Designing a minibinder against a phage portal protein

This site on the phage portal protein poses a problem of mixed chemistry. Its helices display small alanines, a tryptophan, a tyrosine and leucines among acidic and basic side chains, so a binder has to cover nonpolar surface without burying charges that lack a partner.

Target sequence: MGYLYDEGVFSAPETALTAAEIEARKVALVQSFMDAAARSLRYDSIANAITYADEPAVPKFQSEGQAFRAWRSLVWARCYEILADVEAGERDVPSDGELIDQLPRLQLPGSGAGN

Starting minibinder, 94 residues: GKFLSFFSSSLMELLLEVAKDLGIDPEEVEKVESSSDSENSLDFLEKFYELLKSKREEYENSPFAENFESFFKAVEKLYKMMKEIVEAEEEEEQ

Backbone model:
Amino acid sequence: MGYLYDEGVFSAPETALTAAEIEARKVALVQSFMDAAARSLRYDSIANAITYADEPAVPKFQSEGQAFRAWRSLVWARCYEILADVEAGERDVPSDGELIDQLPRLQLPGSGAGN
Amino acid sequence: GKFLSFFSSSLMELLLEVAKDLGIDPEEVEKVESSSDSENSLDFLEKFYELLKSKREEYENSPFAENFESFFKAVEKLYKMMKEIVEAEEEEEQ
Repeated sequence: MGYLYDEGVFSAPETALTAAEIEARKVALVQSFMDAAARSLRYDSIANAITYADEPAVPKFQSEGQAFRAWRSLVWARCYEILADVEAGERDVPSDGELIDQLPRLQLPGSGAGN
Repeated sequence: GKFLSFFSSSLMELLLEVAKDLGIDPEEVEKVESSSDSENSLDFLEKFYELLKSKREEYENSPFAENFESFFKAVEKLYKMMKEIVEAEEEEEQ
């Protein structure tokens, strides 16, 4: 009872949940989400997949790298838009699930049927 | 504001990476970084916003037009909000 009022029920440390730390956790979540998509195509990470975007020697890797690069820019643009709305007080900080649900969809070349 | 996104070095690096992802010349992007005070988020955002603004016409007929515009609008909103916060703090000091 008394401890709840001093530190909040769901916070581990009472001084560690700065805006910067919440932001860092959301950034890590979004990076992990994109990395998981890249790993599903057997790349080490999205950053690794994107290194192939300008590599014509293996056309499949190049086209996938370009798709990941385009997708990453859309994902971050949406994140920055959400961040701006939160900073303005126009919305609350989204939950992890809400954030991921608002992100644009990856579109891979050659999936033809829209994925 | 409630969240200080632009004091985070990782978010500043992500802005630069997104610009490069959209096809802006890496030399121009890196020039914004090198010409900015790394501890002054407003200075960085202003220069970054001006870079994007200078590229808007170039992207109108690009296959990346929608990506670029979404990113530009997000950066514009963040810059204008941070500018208002900084200007309000300066007025209170007078």

All structures here are computed models of the complex, and all binding outcomes are predictions drawn from them, not measurements. Each step changes the binder and is compared with the current lead, initially the starting design. Changes are carried forward only where stated.

The first step is L11→K, in binder helix 1. The leucine lies against target E23 and Y80, and its backbone hydrogen-bonds to that tyrosine. Predicted affinity is lower. The variant has no reliable modelled pose, but a charged side chain plausibly suits this spot less well than a hydrocarbon, even beside a glutamate.

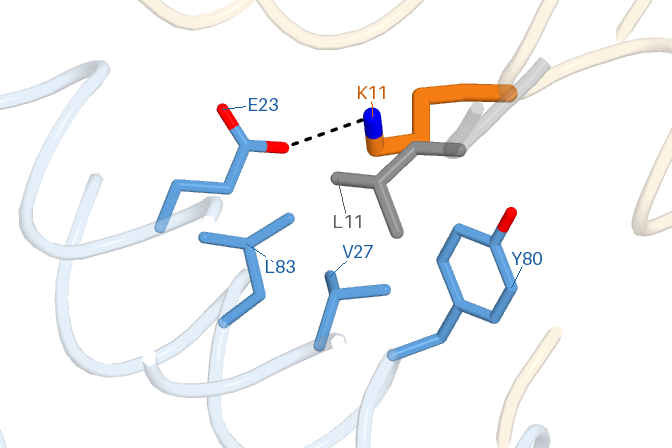
L11→K, with the old side chain in gray, the new one in orange, and target E23, V27, Y80 and L83 in blue. The close-ups each come from a single predicted structure, whose polar contacts are dashed; the discussion ignores those that don't recur across predictions.

D21→F + M81→Q alters binder helices 1 and 4. The aspartate touches target R69 and forms a salt bridge with R72, while the methionine rests on target E87 and A88. Predicted affinity is far lower, and no dependable pose emerges. Phenylalanine cannot form a salt bridge and glutamine is more polar than methionine, so either change could be responsible.

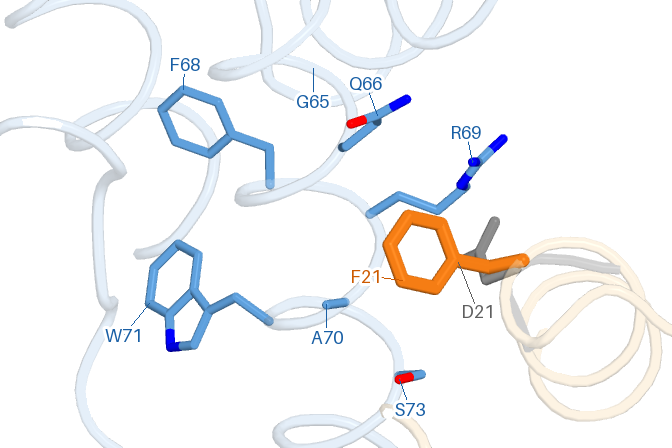
D21→F, overlaid on the earlier design's pose, near target R69, A70 and S73.

L15→F enlarges a helix 1 leucine that contacts target Y80. The result is much lower predicted affinity. The binder's placement is uncertain, so it is only an inference that the rigid ring fits poorly where leucine sits.

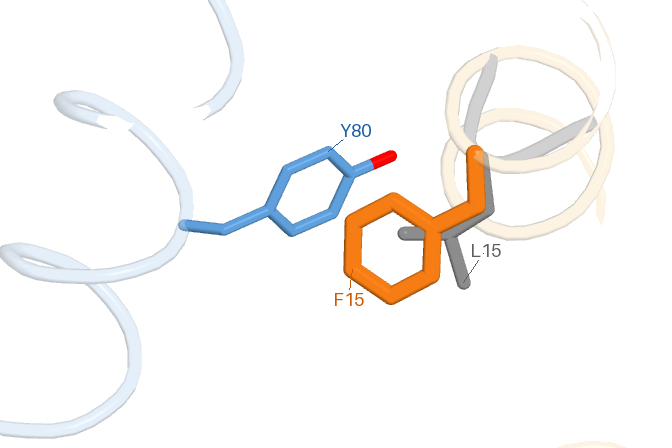
L15→F, overlaid on the earlier design's pose, beside target Y80.

In L22→Q + F64→N, amides replace a helix 1 leucine touching target S73 and a loop phenylalanine touching target A70. Predicted affinity falls far below that of the current lead, with no trustworthy pose. Loss of nonpolar surface may be the cause, although the two effects cannot be separated.

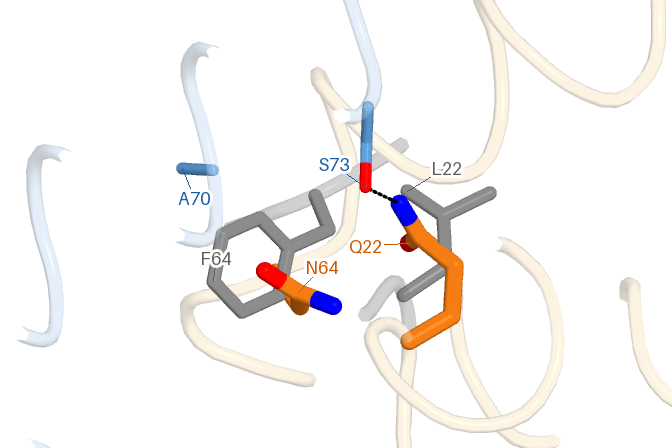
L22→Q + F64→N with target A70 and S73.

L14→P puts proline into helix 1, where the leucine leans on target W76. Predicted affinity is far higher, and this variant becomes the current lead. The proline meets both target W76 and Y80. Binder S8 gains a hydrogen bond to target E23, and binder S10 reaches target A24, while the contacts of binder F3, L22 and F71 with target E87, S73 and Y80, respectively, fade. Proline often disrupts helices but is better tolerated near their beginning, and its compact ring probably nestles well against the aromatic pair.

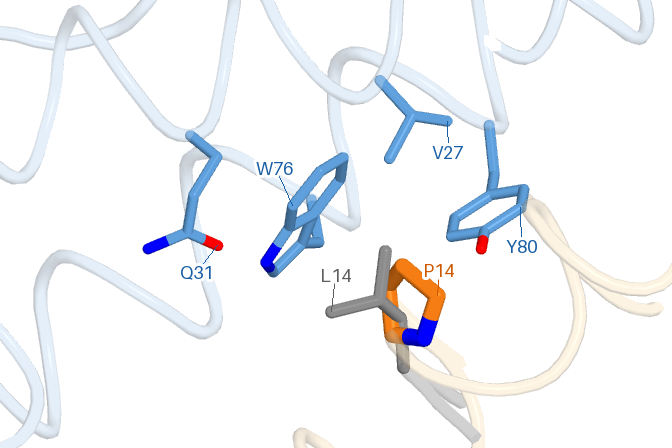
L14→P with target V27, Q31, W76 and Y80.

G1→V + L22→M changes the binder's first residue, which has no stable target contact, and a leucine that now only grazes target S73. The pair gives lower predicted affinity. Valine finds no partner, methionine grazes the same serine, and binder L11 gains contact with target V27. These contacts do not explain the loss.

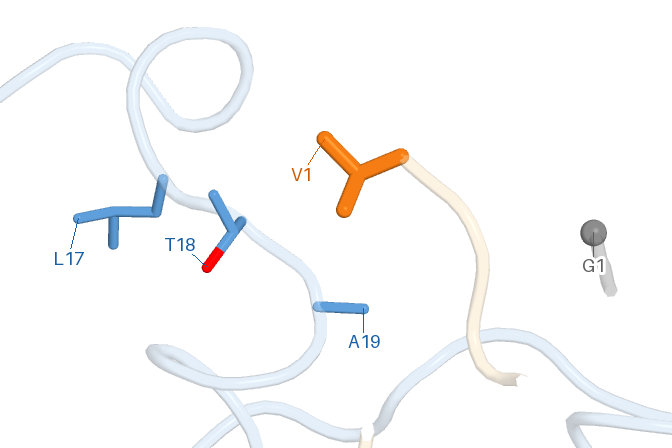
G1→V near target L17, T18 and A19, with the old binder overlaid on the new pose.

Next is F3→V + S10→M. In the current lead, the loop phenylalanine touches target V86 and the helix 1 serine touches target A24. Predicted affinity comes out lower. Methionine keeps the serine's contact, but valine makes no lasting one, and binder S8 loses a hydrogen bond to target E23. A less settled N-terminal segment may be the cost of either change.

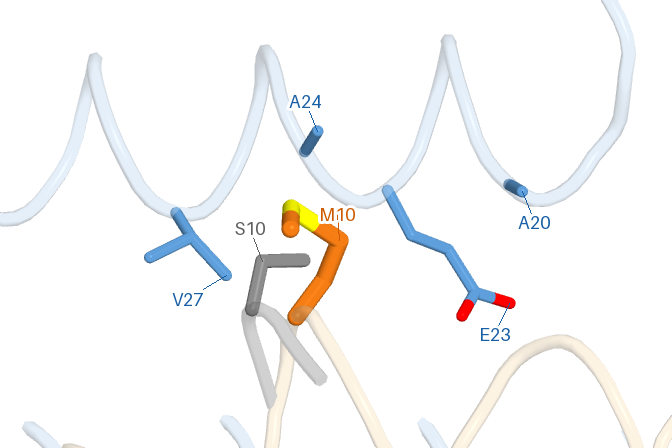
S10→M with target A20, E23, A24 and V27.

F71→G removes a helix 4 side chain that covers target A77. Predicted affinity is far lower. Glycine scarcely reaches the alanine, so it probably leaves a gap, and its flexibility may also weaken the helix.

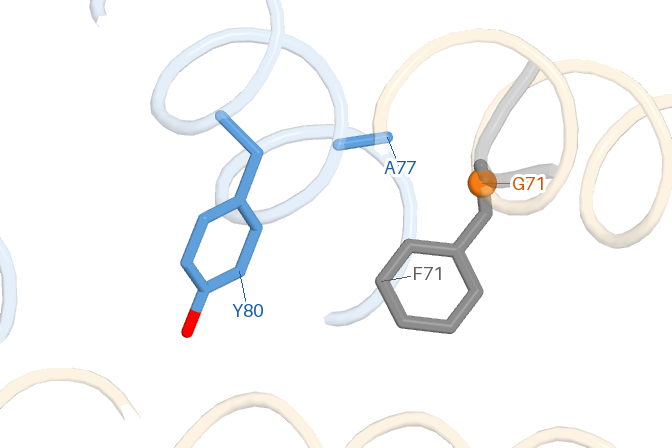
F71→G with target A77 and Y80.

P14→L + D21→E restores leucine where proline meets target W76 and Y80, and lengthens the acid that touches target R69 and pairs with R72. This variant has much lower predicted affinity and cannot be placed with confidence. Given the earlier effect of proline alone, its removal could account for the drop, which leaves the glutamate's effect unknown.

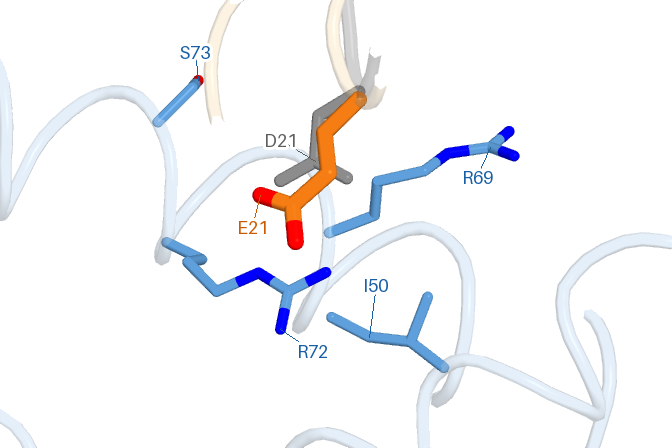
D21→E, overlaid on the earlier design's pose, near target R69, R72 and S73.

L11→I + F71→V keeps both positions nonpolar. The leucine contacts target E23, Y80 and L83, and the phenylalanine contacts target A77. Predicted affinity is about the same. Isoleucine retains target Y80 and L83 along with the backbone hydrogen bond, while valine sits against target S73. In this pairing position 71 does without an aromatic ring, perhaps because valine still supplies bulk that glycine lacks.

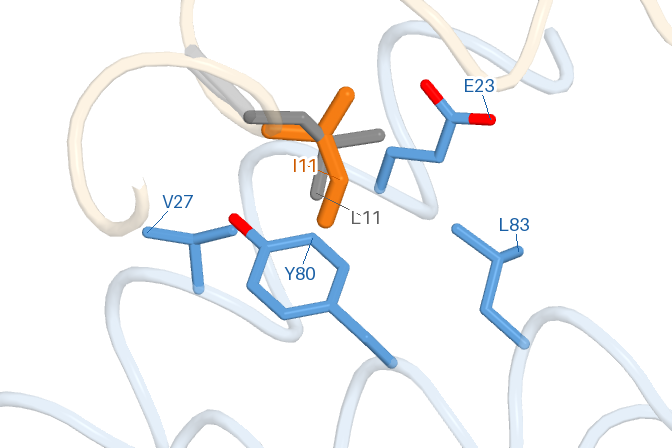
L11→I with target E23, V27, Y80 and L83.

S8→G + N67→V replaces two polar residues. The loop serine touches target A20 and hydrogen-bonds to E23. The helix 4 asparagine touches target L74 and hydrogen-bonds to target S73 and the backbone of A70. Predicted affinity is higher, and both changes enter the current lead. Glycine has no persistent contact, and valine keeps only target L74. Valine may suit that leucine better, and exposed hydrogen bonds often add little because water competes for them. Glycine could also relax the loop, so neither change can take the credit alone.

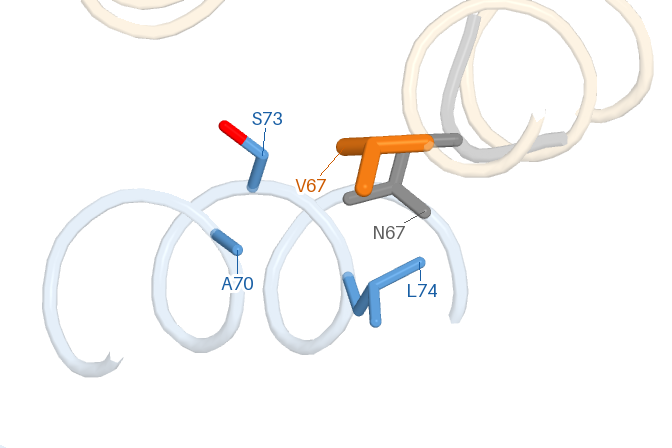
N67→V with target A70, S73 and L74.

S5→P + S10→P places prolines at a loop serine with no regular partner and at the serine beside target A24. Predicted affinity is essentially unchanged. Binder P10 touches target A24 and V27, binder P5 stays unengaged, and binder F3 picks up target E87. The added contacts bring no evident benefit.

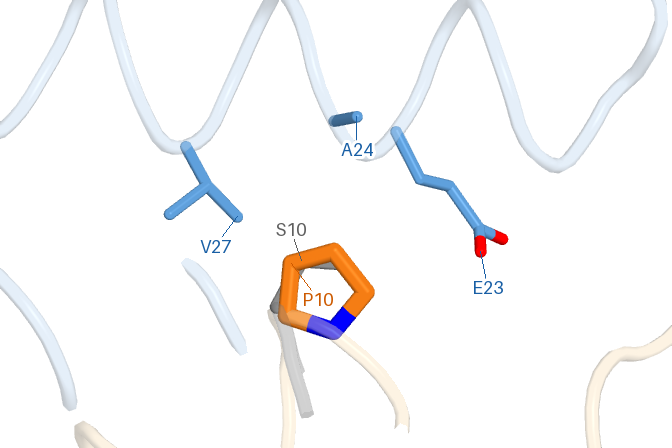
S10→P, from the paired change, with target E23, A24 and V27.

S10→P is then made alone, again replacing the serine against target A24. Predicted affinity holds about level. The proline once more extends to target V27, and is probably tolerated because it lies at the start of helix 1.

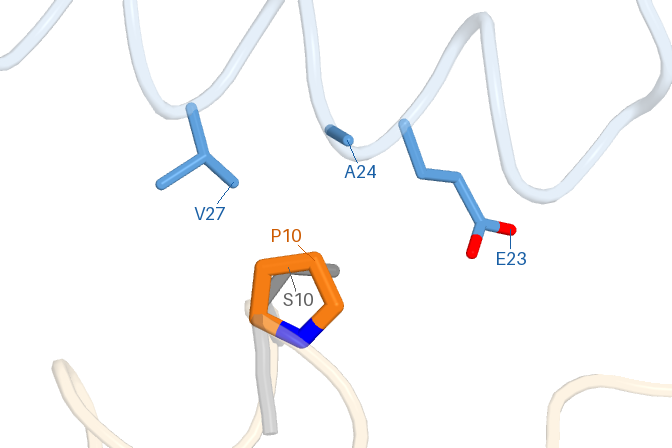
S10→P alone, with target E23, A24 and V27.

F6→L trims a loop residue that rests on target A20. There is no appreciable shift in predicted affinity. Leucine does not maintain the contact, which suggests that it contributes little.

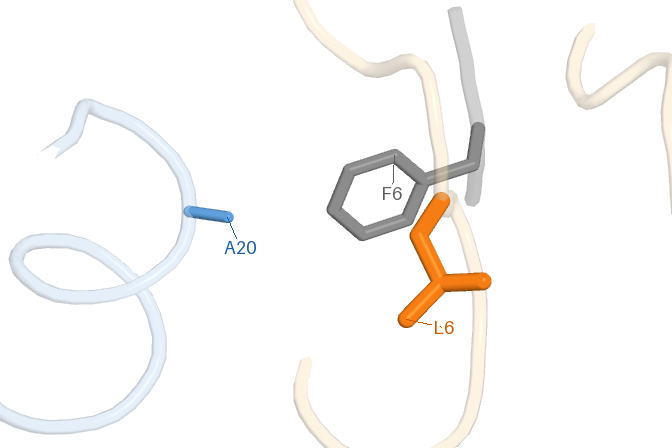
F6→L beside target A20.

L11→P replaces the leucine that now lies against target E23 and L83, with its backbone bonded to target Y80. Here predicted affinity is lower. Proline keeps the glutamate contact and the hydrogen bond but misses target L83. Binder S10 also loses target A24, although binder K77 gains a salt bridge to target E90. With the lysine and isoleucine results, this suggests that position 11 needs nonpolar reach.

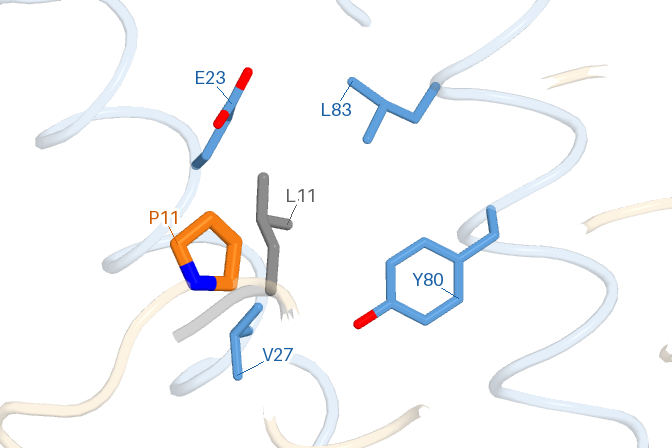
L11→P with target E23, V27, Y80 and L83.

F64→K puts a positive charge on a loop position that only brushes target R69. Predicted affinity stays about where it was. The lysine lies near the like-charged arginine, but water may screen the repulsion at this edge of the interface.

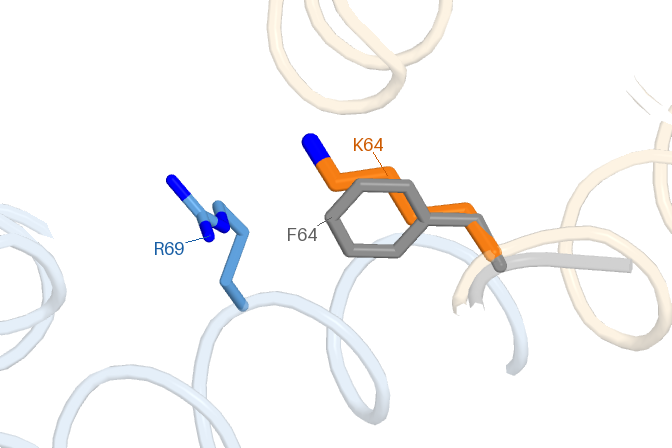
F64→K beside target R69.

K77→I changes a helix 4 lysine that lies across target A84 and forms a salt bridge with D85. Predicted affinity is far lower. Isoleucine keeps the alanine contact but cannot pair with the acid. Binder A74 loses target A77 and E81, while binder F3 gains target I22, L83 and V86. The charge pair probably helps seat helix 4, and the new loop contacts do not appear to compensate.

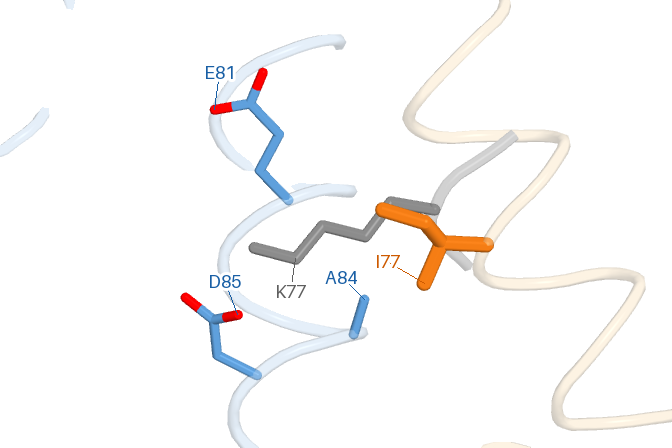
K77→I with target E81, A84 and D85.

S10→L + P14→F enlarges the serine at target A24 and the proline at target W76 and Y80. Much lower predicted affinity follows. Both new side chains touch target V27, and the phenylalanine keeps target W76 but not Y80. Binder L15 and F71 gain interactions with that tyrosine, and binder F3 with target E87. Losing the proline's fit is a likely cause, though the leucine may contribute.

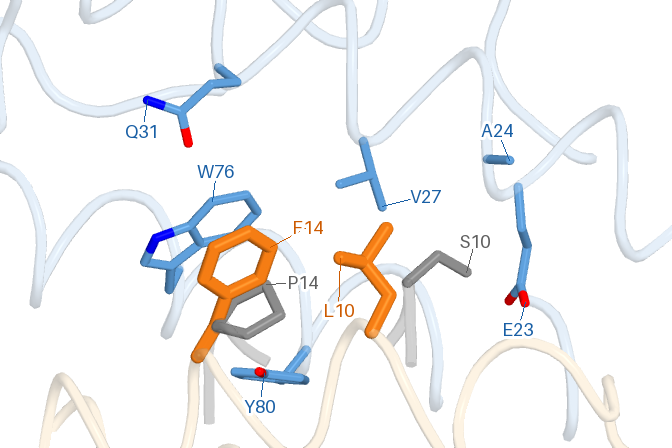
S10→L + P14→F with target A24, V27, W76 and Y80.

L15→R + L78→F replaces the helix 1 leucine against target Y80 and a helix 4 leucine against target L83 and A84. Predicted affinity is far lower. Both replacements keep those partners, but binder L11 loses target E23 and binder P14 loses target Y80. Added bulk or charge may displace the neighbouring residues, with the share of each change unresolved.

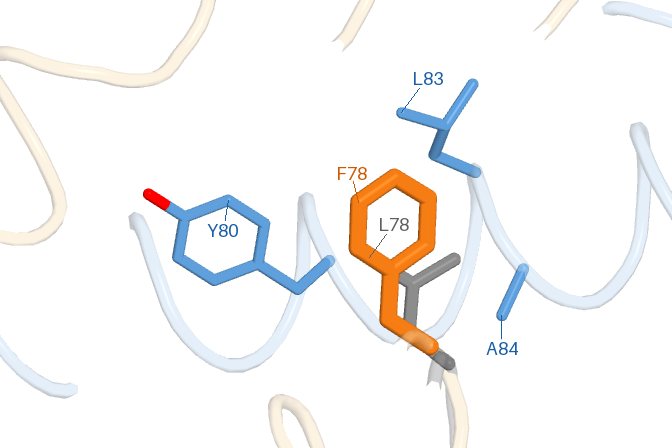
L78→F with target Y80, L83 and A84.

The best design overall carries S8→G + L14→P + N67→V. Its predicted affinity is far higher than that of the starting design, and its interface is modelled with confidence.

Final sequence: GKFLSFFGSSLMEPLLEVAKDLGIDPEEVEKVESSSDSENSLDFLEKFYELLKSKREEYENSPFAEVFESFFKAVEKLYKMMKEIVEAEEEEEQ

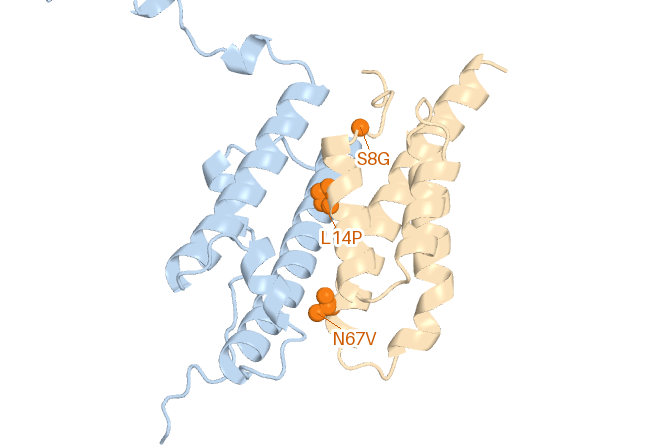
The whole final complex, with the target in pale blue, the binder in pale orange, and side chains that differ from the start as orange spheres.

The predictions favor a binder that lays two helices along this site, with closely fitted nonpolar residues in the middle and salt bridges toward the ends. On helix 1, the clearest preference is for proline at position 14, against target W76 and Y80. Around it, the favored arrangement has leucine or isoleucine at 11 reaching target L83, leucine at 15 on target Y80, and the untested valine at 18 on target S73 and W76. Binder E17 and D21 supply acids for target R72, although neither is tested alone.

On helix 4, the models favor nonpolar bulk at position 71 and lysine at 77 to pair with target D85. Valine at 67, against target L74, is favored in combination with glycine at 8. Binder L78 and M81 cover target L83, A84, E87 and A88 and are sensible to keep, though they are changed only in pairs. Binder positions 5, 6 and 64 accept the replacements that appear in neutral steps, and position 10 accepts proline. The predictions argue against lysine or proline at 11, larger side chains at 14 and 15, glycine at 71, and giving up the charge at 77. They also caution against judging a design by added contacts, since several variants gain them with no rise in predicted affinity.